The target is N-(5'-phosphoribosyl)anthranilate isomerase from Brevibacillus, an enzyme of tryptophan biosynthesis.

Target sequence: MTKIKICGVKRIETLRVLTEWGVDYAGFVFAPSKRQVSAGEAGELLRAVPGHPPAVGVFVNPSLQELEEVLQEARLSVIQLHGQESAAFCQQVRELFSLPVWKALAVGRDGERSDRRAEMEPYLAVADGLLFDTYDPSLAGGTGKRFSWEQIPQLKQWSAPLPCIVAGGIHAGNVGELVDTYQPAVIDVSSGVETAGEKDTEKIRELVERVREYDGGKNGTAAGA

The site considered here spans two helical stretches, one carrying Leu64, Gln65 and Glu68, the other Phe89, Gln91, Gln92, Glu95, Leu96 and Phe97. Ser63 and Ser98 lie in adjoining loops.

The starting design is an 80-residue helical minibinder: MEELERQAEQLMSIVRKVRARELSSISQLSEEDQAILRRLGFKDSSSSSSSTPESFLKRVRRLLLRYMIRLQKARRAAAQ

The two are predicted to dock like this:
Amino acid sequence: MTKIKICGVKRIETLRVLTEWGVDYAGFVFAPSKRQVSAGEAGELLRAVPGHPPAVGVFVNPSLQELEEVLQEARLSVIQLHGQESAAFCQQVRELFSLPVWKALAVGRDGERSDRRAEMEPYLAVADGLLFDTYDPSLAGGTGKRFSWEQIPQLKQWSAPLPCIVAGGIHAGNVGELVDTYQPAVIDVSSGVETAGEKDTEKIRELVERVREYDGGKNGTAAGA
Amino acid sequence: MEELERQAEQLMSIVRKVRARELSSISQLSEEDQAILRRLGFKDSSSSSSSTPESFLKRVRRLLLRYMIRLQKARRAAAQ
């Protein structure tokens, strides 16, 4: 069953909707972006919504001091490192803060570069999940586009046994193909559930319902278990 | 920098033991590890009766974090 992460949470109404619909992870961005929240803001949101999903804090090249300061105010369940953090830094963060660490790795849109396995290899022993996100160097600040998902079977094979997390360009219109055909452990959705730059509760509900249609392996072999 | 790296490694090793064994006080560590913690600035609580595995780990982790921040700064300065 594919788990759902909704990233870029800034409003209590959004967090309540995620909680009500059983979303698996709520993402909070601490790095500079239009979705950035402060540690205090994230802490207040998490305290205000009992039963909220496990909170994932998203950072880009943080210092250890920055991580400590955020963790003092916001109770996170996962630290997501989305920059150029080394495997050694991932290990340090995991050990210092005793929290699972997800490492984001950029994937070219056209499935290029056979050396991608070498890039991920150092993280296999020090991360608790690998997040594959679209990178397009021709556009600053990300594109909202998806990478070629035909790469996912190979990414899953190379990163096993770590959960494979897929981000970038996911929305209700394409999530069925992603879940049914490629079966990532987690999908990470941000702009695909937004309207005019704000989280859209109806789009969140539609996305969740679409993913849940594929839960339980409708045509799988698990019936004989 | 070599000394700071060694100190950080010693503290990291101790943090791993405290976490894995759910230790609640410095007295549960080996005499060698107790000496390392005290030498590197571990502050004993004035009330050891309130110590829990979570609180002890937090205090040892905070000491390690101080050394890791110093090391990170030293490495960044050397890279410039």

All structures and binding outcomes here come from computation, and none from experiment. The starting design has no reliably predicted position on the target. Each candidate is made from the best design so far and compared with it, and its mutations are carried forward only where stated.

## Candidate 1

Binder Arg61 to Asn, Leu65 to Glu and Ile69 to Val, all in helix 3, are together predicted to impair binding. Neither version docks convincingly, so contacts cannot explain the difference or single out a mutation.

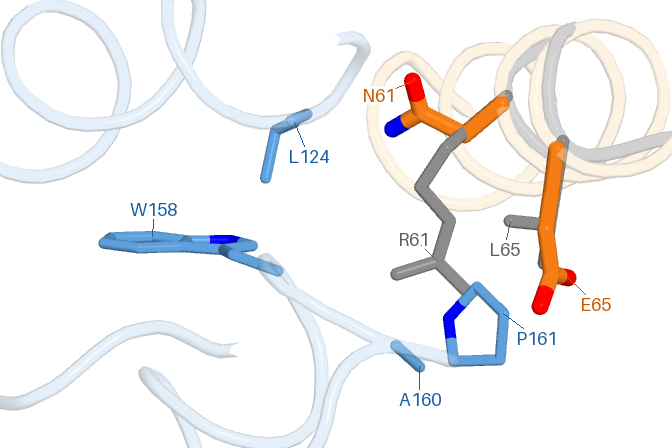
Leu65 to Glu and Arg61 to Asn, with the old binder laid onto the new pose, showing old side chains in gray, new ones in orange and target Leu124, Trp158, Ala160 and Pro161 in blue. The close-ups each come from a single predicted structure, whose polar contacts are dashed; the text follows the consensus of the predictions, so the two can differ.

## Candidate 2

For Ala8 to Phe, in binder helix 1, the predicted effect is negative. The side chain becomes much bulkier, but with placement uncertain before and after, the cause is unclear.

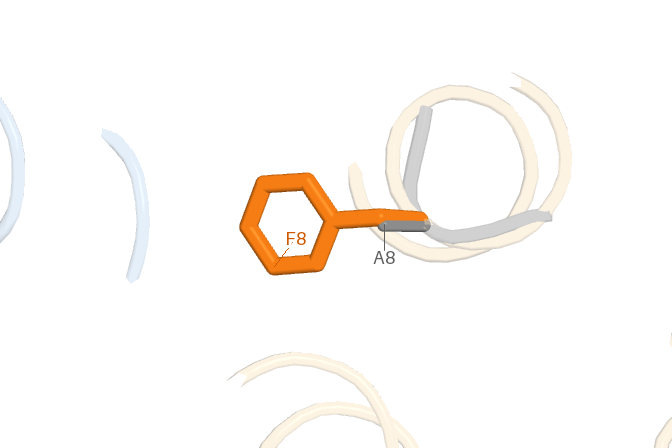
Ala8 to Phe, with the old binder laid onto the new pose and no target residue near enough to draw.

## Candidate 3

Gln72 to Glu, in binder helix 3, is predicted to improve binding greatly. A defined complex now appears, with Glu72 resting against target Ser63 and Leu64 and hydrogen bonding to the backbone of that leucine. These residues mark the start of a target helix, where exposed backbone NH groups and a partial positive charge probably suit a carboxylate better than a neutral amide. Glu72 is carried forward.

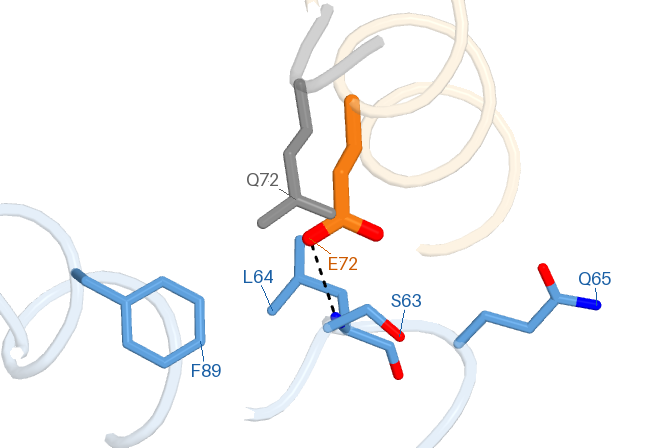
Gln72 to Glu beside target Ser63, Leu64, Gln65 and Phe89.

## Candidate 4

The predicted effect of Met68 to Gly, in binder helix 3, is strongly negative. The methionine lies against target Gln92 and Leu96, and without it the docking becomes uncertain. Glycine removes that nonpolar packing and also favors helices poorly, so either could contribute.

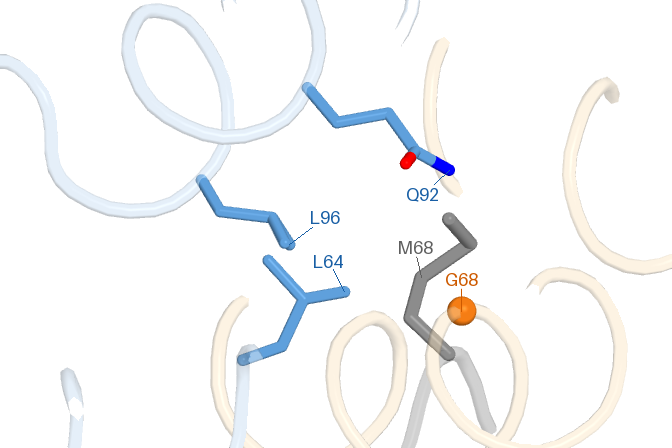
Met68 to Gly near target Leu64, Gln92 and Leu96.

## Candidate 5

Binder Arg19 to Ser, Ile69 to Lys and Arg76 to Lys are jointly predicted to impair binding severely. Beforehand, Arg19 in helix 1 hydrogen bonds to target Ser98 and the Glu95 backbone. In helix 3, Ile69 sits against target Leu64 and Gln65, while Arg76 grazes Ser63. Afterward no dependable complex remains. A charge in place of the packed isoleucine is a plausible cause, though it is not tested alone.

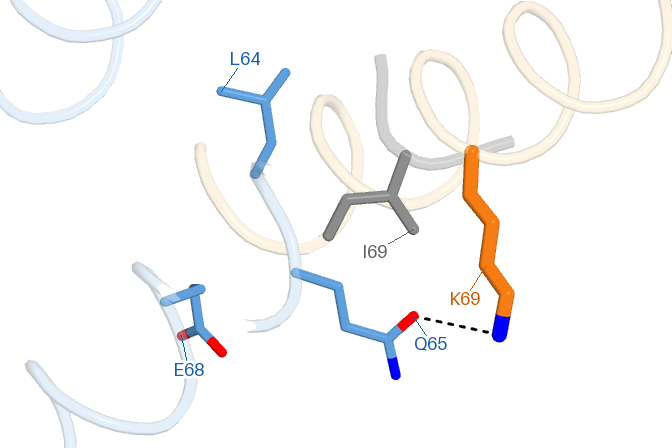
Ile69 to Lys near target Leu64, Gln65 and Glu68.

## Candidate 6

Binder Ala8 to Phe, now alongside Glu72, has a large negative predicted effect. The alanine makes no lasting target contact, yet phenylalanine leaves the binder without a clear placement. Lost contacts do not explain this, but the ring may crowd the interface or the binder's own helices.

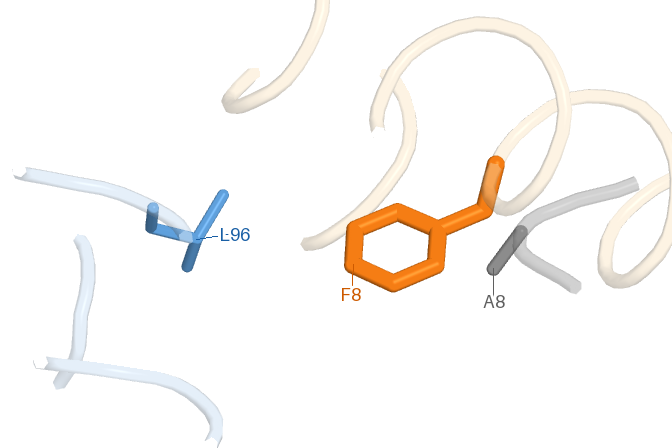
Ala8 to Phe near target Leu96.

## Candidate 7

Lys73 to His, in binder helix 3, leaves predicted binding about the same. Lysine only brushes target Gln65, whereas histidine hydrogen bonds to it, and binder Glu72 gains a bond to the Gln65 backbone. Extra hydrogen bonds evidently need not help, perhaps because exposed groups are already well satisfied by water.

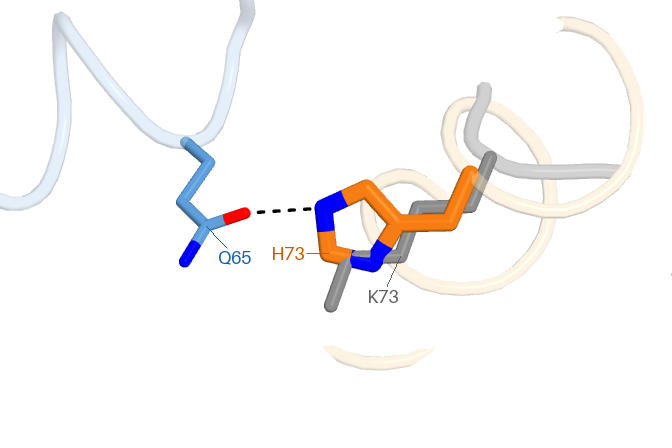
Lys73 to His beside target Gln65.

## Candidate 8

For the binder's own Leu64 to Ala, in helix 3, the predicted effect is strongly positive. The leucine presses against target Leu96, which the alanine only just reaches. Meanwhile, helix 1 gains packing, with binder Met12 on target Leu96 and binder Arg16 on target Glu95. The smaller side chain seems to make room for that helix to settle onto the site. Ala64 joins the best design so far.

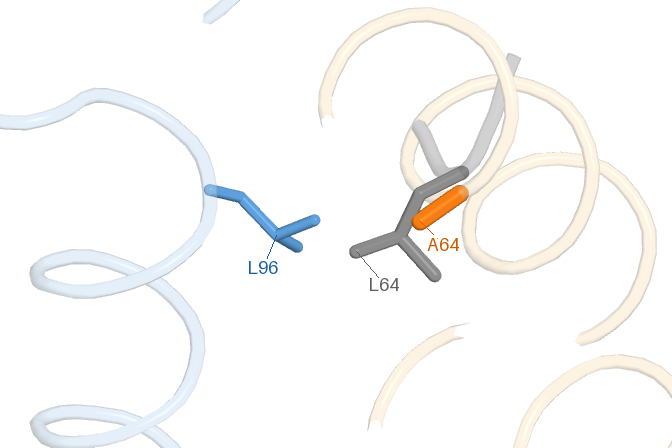
Binder Leu64 to Ala beside target Leu96.

## Candidate 9

Reverting the binder with Glu72 to Gln is predicted to impair binding. Glutamine still meets target Ser63 and hydrogen bonds to the target Leu64 backbone, but no longer packs against that leucine. Since the two side chains are nearly the same size, this suggests that the negative charge matters beyond simply forming a hydrogen bond.

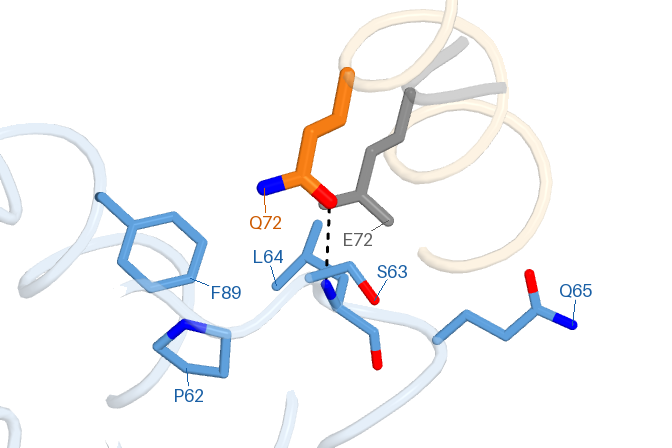
Glu72 to Gln among target Pro62, Ser63, Leu64, Gln65 and Phe89.

## Candidate 10

Binder Lys73 to Ser has an essentially neutral predicted effect. In the best design so far, the lysine hydrogen bonds to target Gln65, while the short serine makes no consistent contact. As with histidine, the result suggests that this bond contributes little.

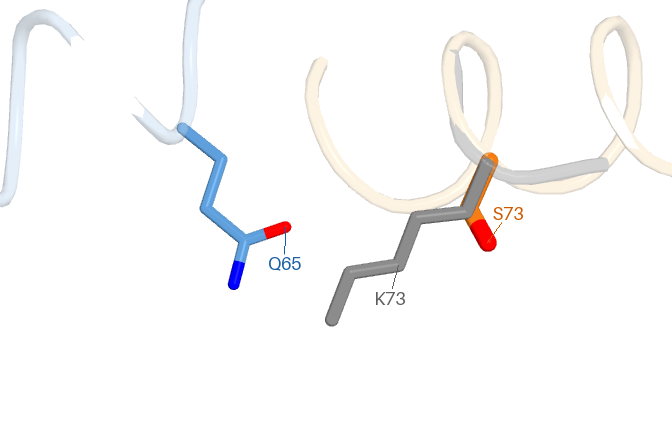
Lys73 to Ser near target Gln65.

## Candidate 11

With binder Arg19 to Lys, predicted binding hardly changes. The arginine by now only skims target Glu95, and lysine keeps the positive charge without holding any contact. There appears to be little to lose at this edge of the interface.

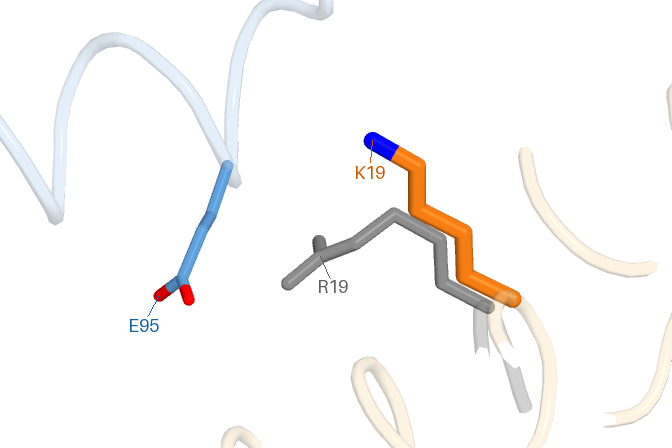
Arg19 to Lys near target Glu95.

## Candidate 12

Binder Met12 to Trp, Glu72 to Ile and Arg76 to Phe together have a strongly negative predicted effect. Before the mutations, Met12 covers target Glu95 and Leu96, Glu72 engages the start of the target helix, and Arg76 lightly touches Ser63. The variant cannot be placed reliably. Isoleucine cannot hydrogen bond through its side chain, and tryptophan may be too bulky, but their shares cannot be separated.

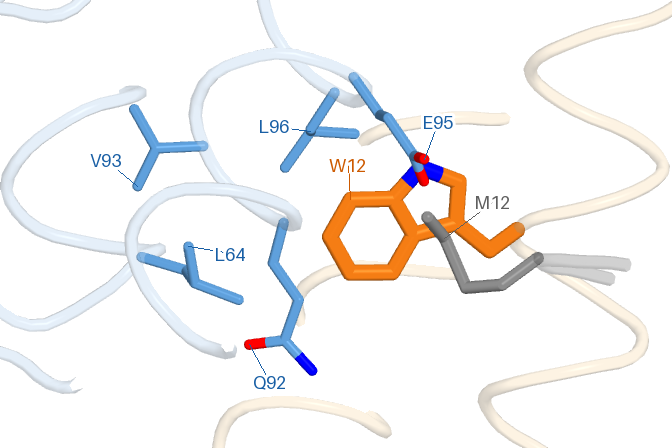
Met12 to Trp near target Leu64, Gln92, Val93, Glu95 and Leu96.

## Candidate 13

Glu5 to Arg, in binder helix 1, makes no appreciable difference to predicted binding. Neither side chain holds a contact with the target, which probably explains why the charge reversal is tolerated. Binder Arg19 gains a hydrogen bond to target Ser98 without apparent benefit.

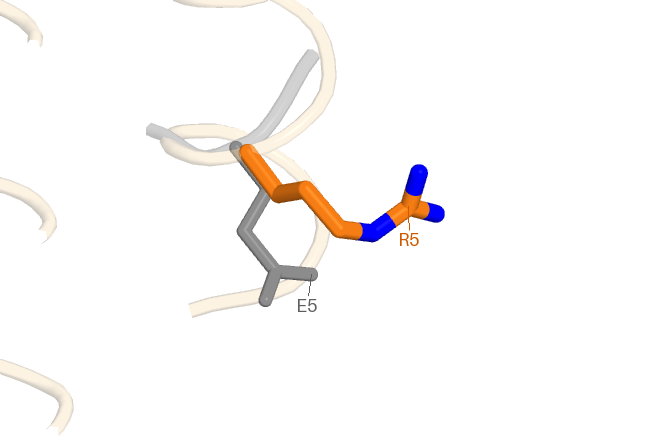
Glu5 to Arg, with no target residue close enough to show.

## Candidate 14

Combining binder Arg16 to Ile, Glu72 to Asn and Lys73 to Phe is predicted to impair binding sharply. The original side chains supply a salt bridge and packing with target Glu95, a hydrogen bond to the target Leu64 backbone and one to Gln65, respectively. The variant has no convincing docked position. Given the tolerance at position 73, the other two mutations are likelier causes, though none is isolated.

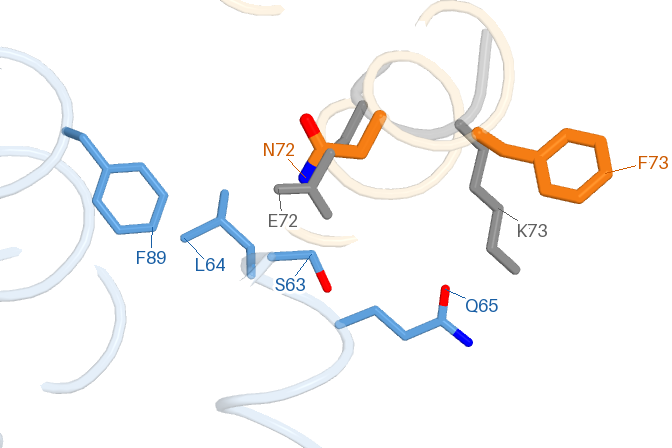
Glu72 to Asn and Lys73 to Phe near target Ser63, Leu64, Gln65 and Phe89.

## Candidate 15

On its own, binder Glu72 to Arg has a large negative predicted effect. The glutamate's fit against target Ser63 and Leu64 gives way to an uncertain placement. Arginine is longer, positively charged and a hydrogen bond donor, so it is probably a poor partner for backbone NH groups.

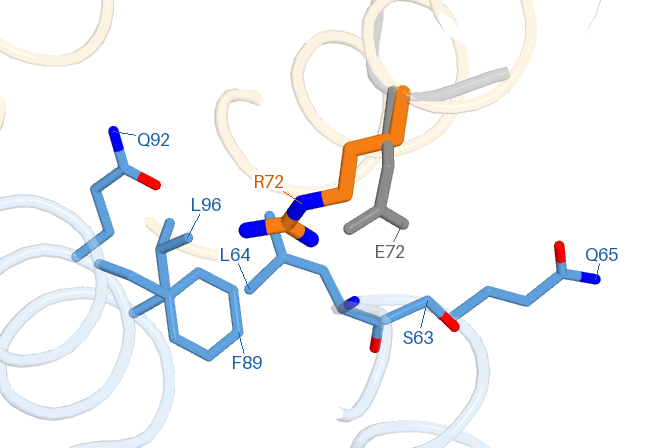
Glu72 to Arg, with the variant laid onto the earlier design's pose, near target Ser63, Leu64, Gln65, Phe89, Gln92 and Leu96.

## Candidate 16

Arg66 to Pro, in binder helix 3, is predicted to impair binding. Neither residue makes sustained contact with the target, but binder Met68 loses its packing on target Leu64 while binder Arg76 settles against Ser63. Proline interrupts helical hydrogen bonding and may distort the helix that carries most of the interface.

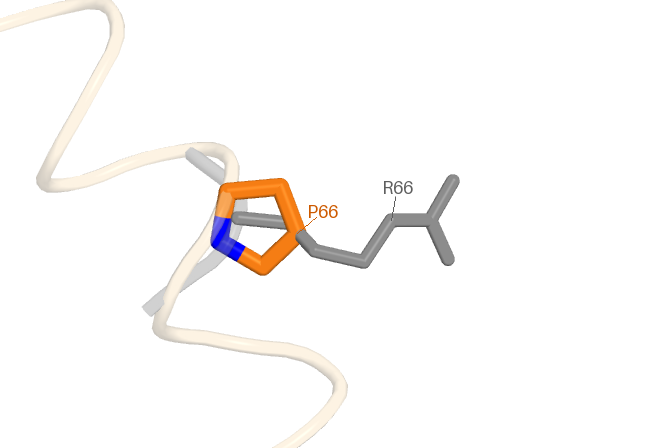
Arg66 to Pro, with no target residue within drawing range.

## Candidate 17

For binder Arg19 to Lys, Leu57 to Asp and Arg76 to Ala together, the predicted effect is positive. Position 19 trades a glancing contact with target Glu95 for one with Ser98. Position 57, in helix 3, stays off the target, and position 76 loses its faint touch on Ser63. Binder Arg61 switches from hydrogen bonding with Ser98 to packing against it. These small shifts do not clearly explain the gain. Lys19 alone is neutral, which hints at the other mutations or the combination. All three are carried forward.

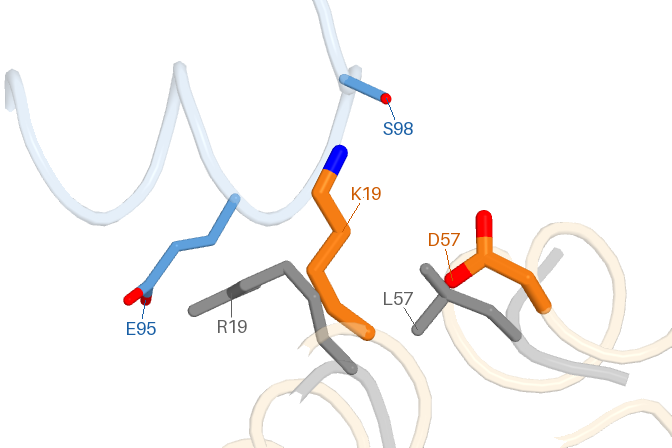
Arg19 to Lys and Leu57 to Asp, with target Glu95 and Ser98.

## What the target wants

Candidate 17 is the best design overall, with a confidently modelled interface and far better predicted binding than the start. It carries Arg19 to Lys, Leu57 to Asp, Leu64 to Ala, Gln72 to Glu and Arg76 to Ala.

Final sequence: MEELERQAEQLMSIVRKVKARELSSISQLSEEDQAILRRLGFKDSSSSSSSTPESFDKRVRRLALRYMIRLEKARAAAAQ

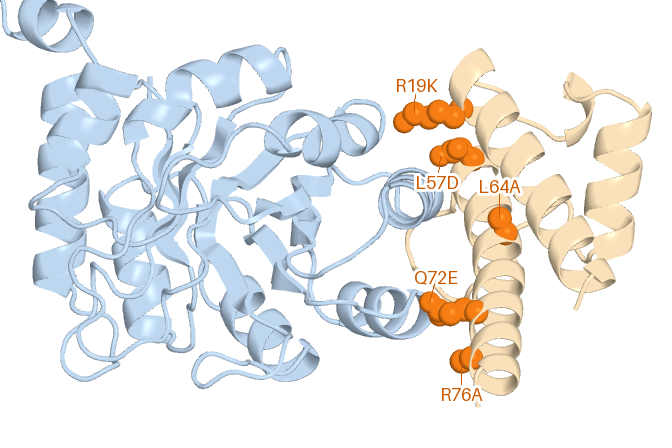
The whole final complex, with the target in pale blue, the binder in pale orange and side chains that differ from the start as orange spheres.

Most clearly, the predictions favor glutamate at binder position 72, packing on target Ser63 and Leu64 and hydrogen bonding to the backbone of target Leu64 and Gln65. They also favor a small residue at binder position 64, which appears to let helix 1 reach the site.

Nonpolar side chains form the middle of the modelled interface. Binder Met68 covers target Leu64, Gln92 and Leu96, and binder Met12 covers Glu95 and Leu96. Binder Leu65 meets target Glu68, Leu96 and Phe97, while binder Ile69 meets target Leu64, Gln65 and Glu68. Around them, binder Arg16 forms a salt bridge with target Glu95, and binder Arg61 hydrogen bonds to the target Leu96 backbone. Of these binder residues, only Met68 is tested alone, so the case for the others rests mainly on their contacts.

Binder positions 5, 19 and 73 tolerate the single mutations tried, and extra hydrogen bonds at the rim bring no predicted gain. The predictions argue against a neutral or positive residue at binder position 72, glycine at 68, a bulky ring at 8 and proline within helix 3.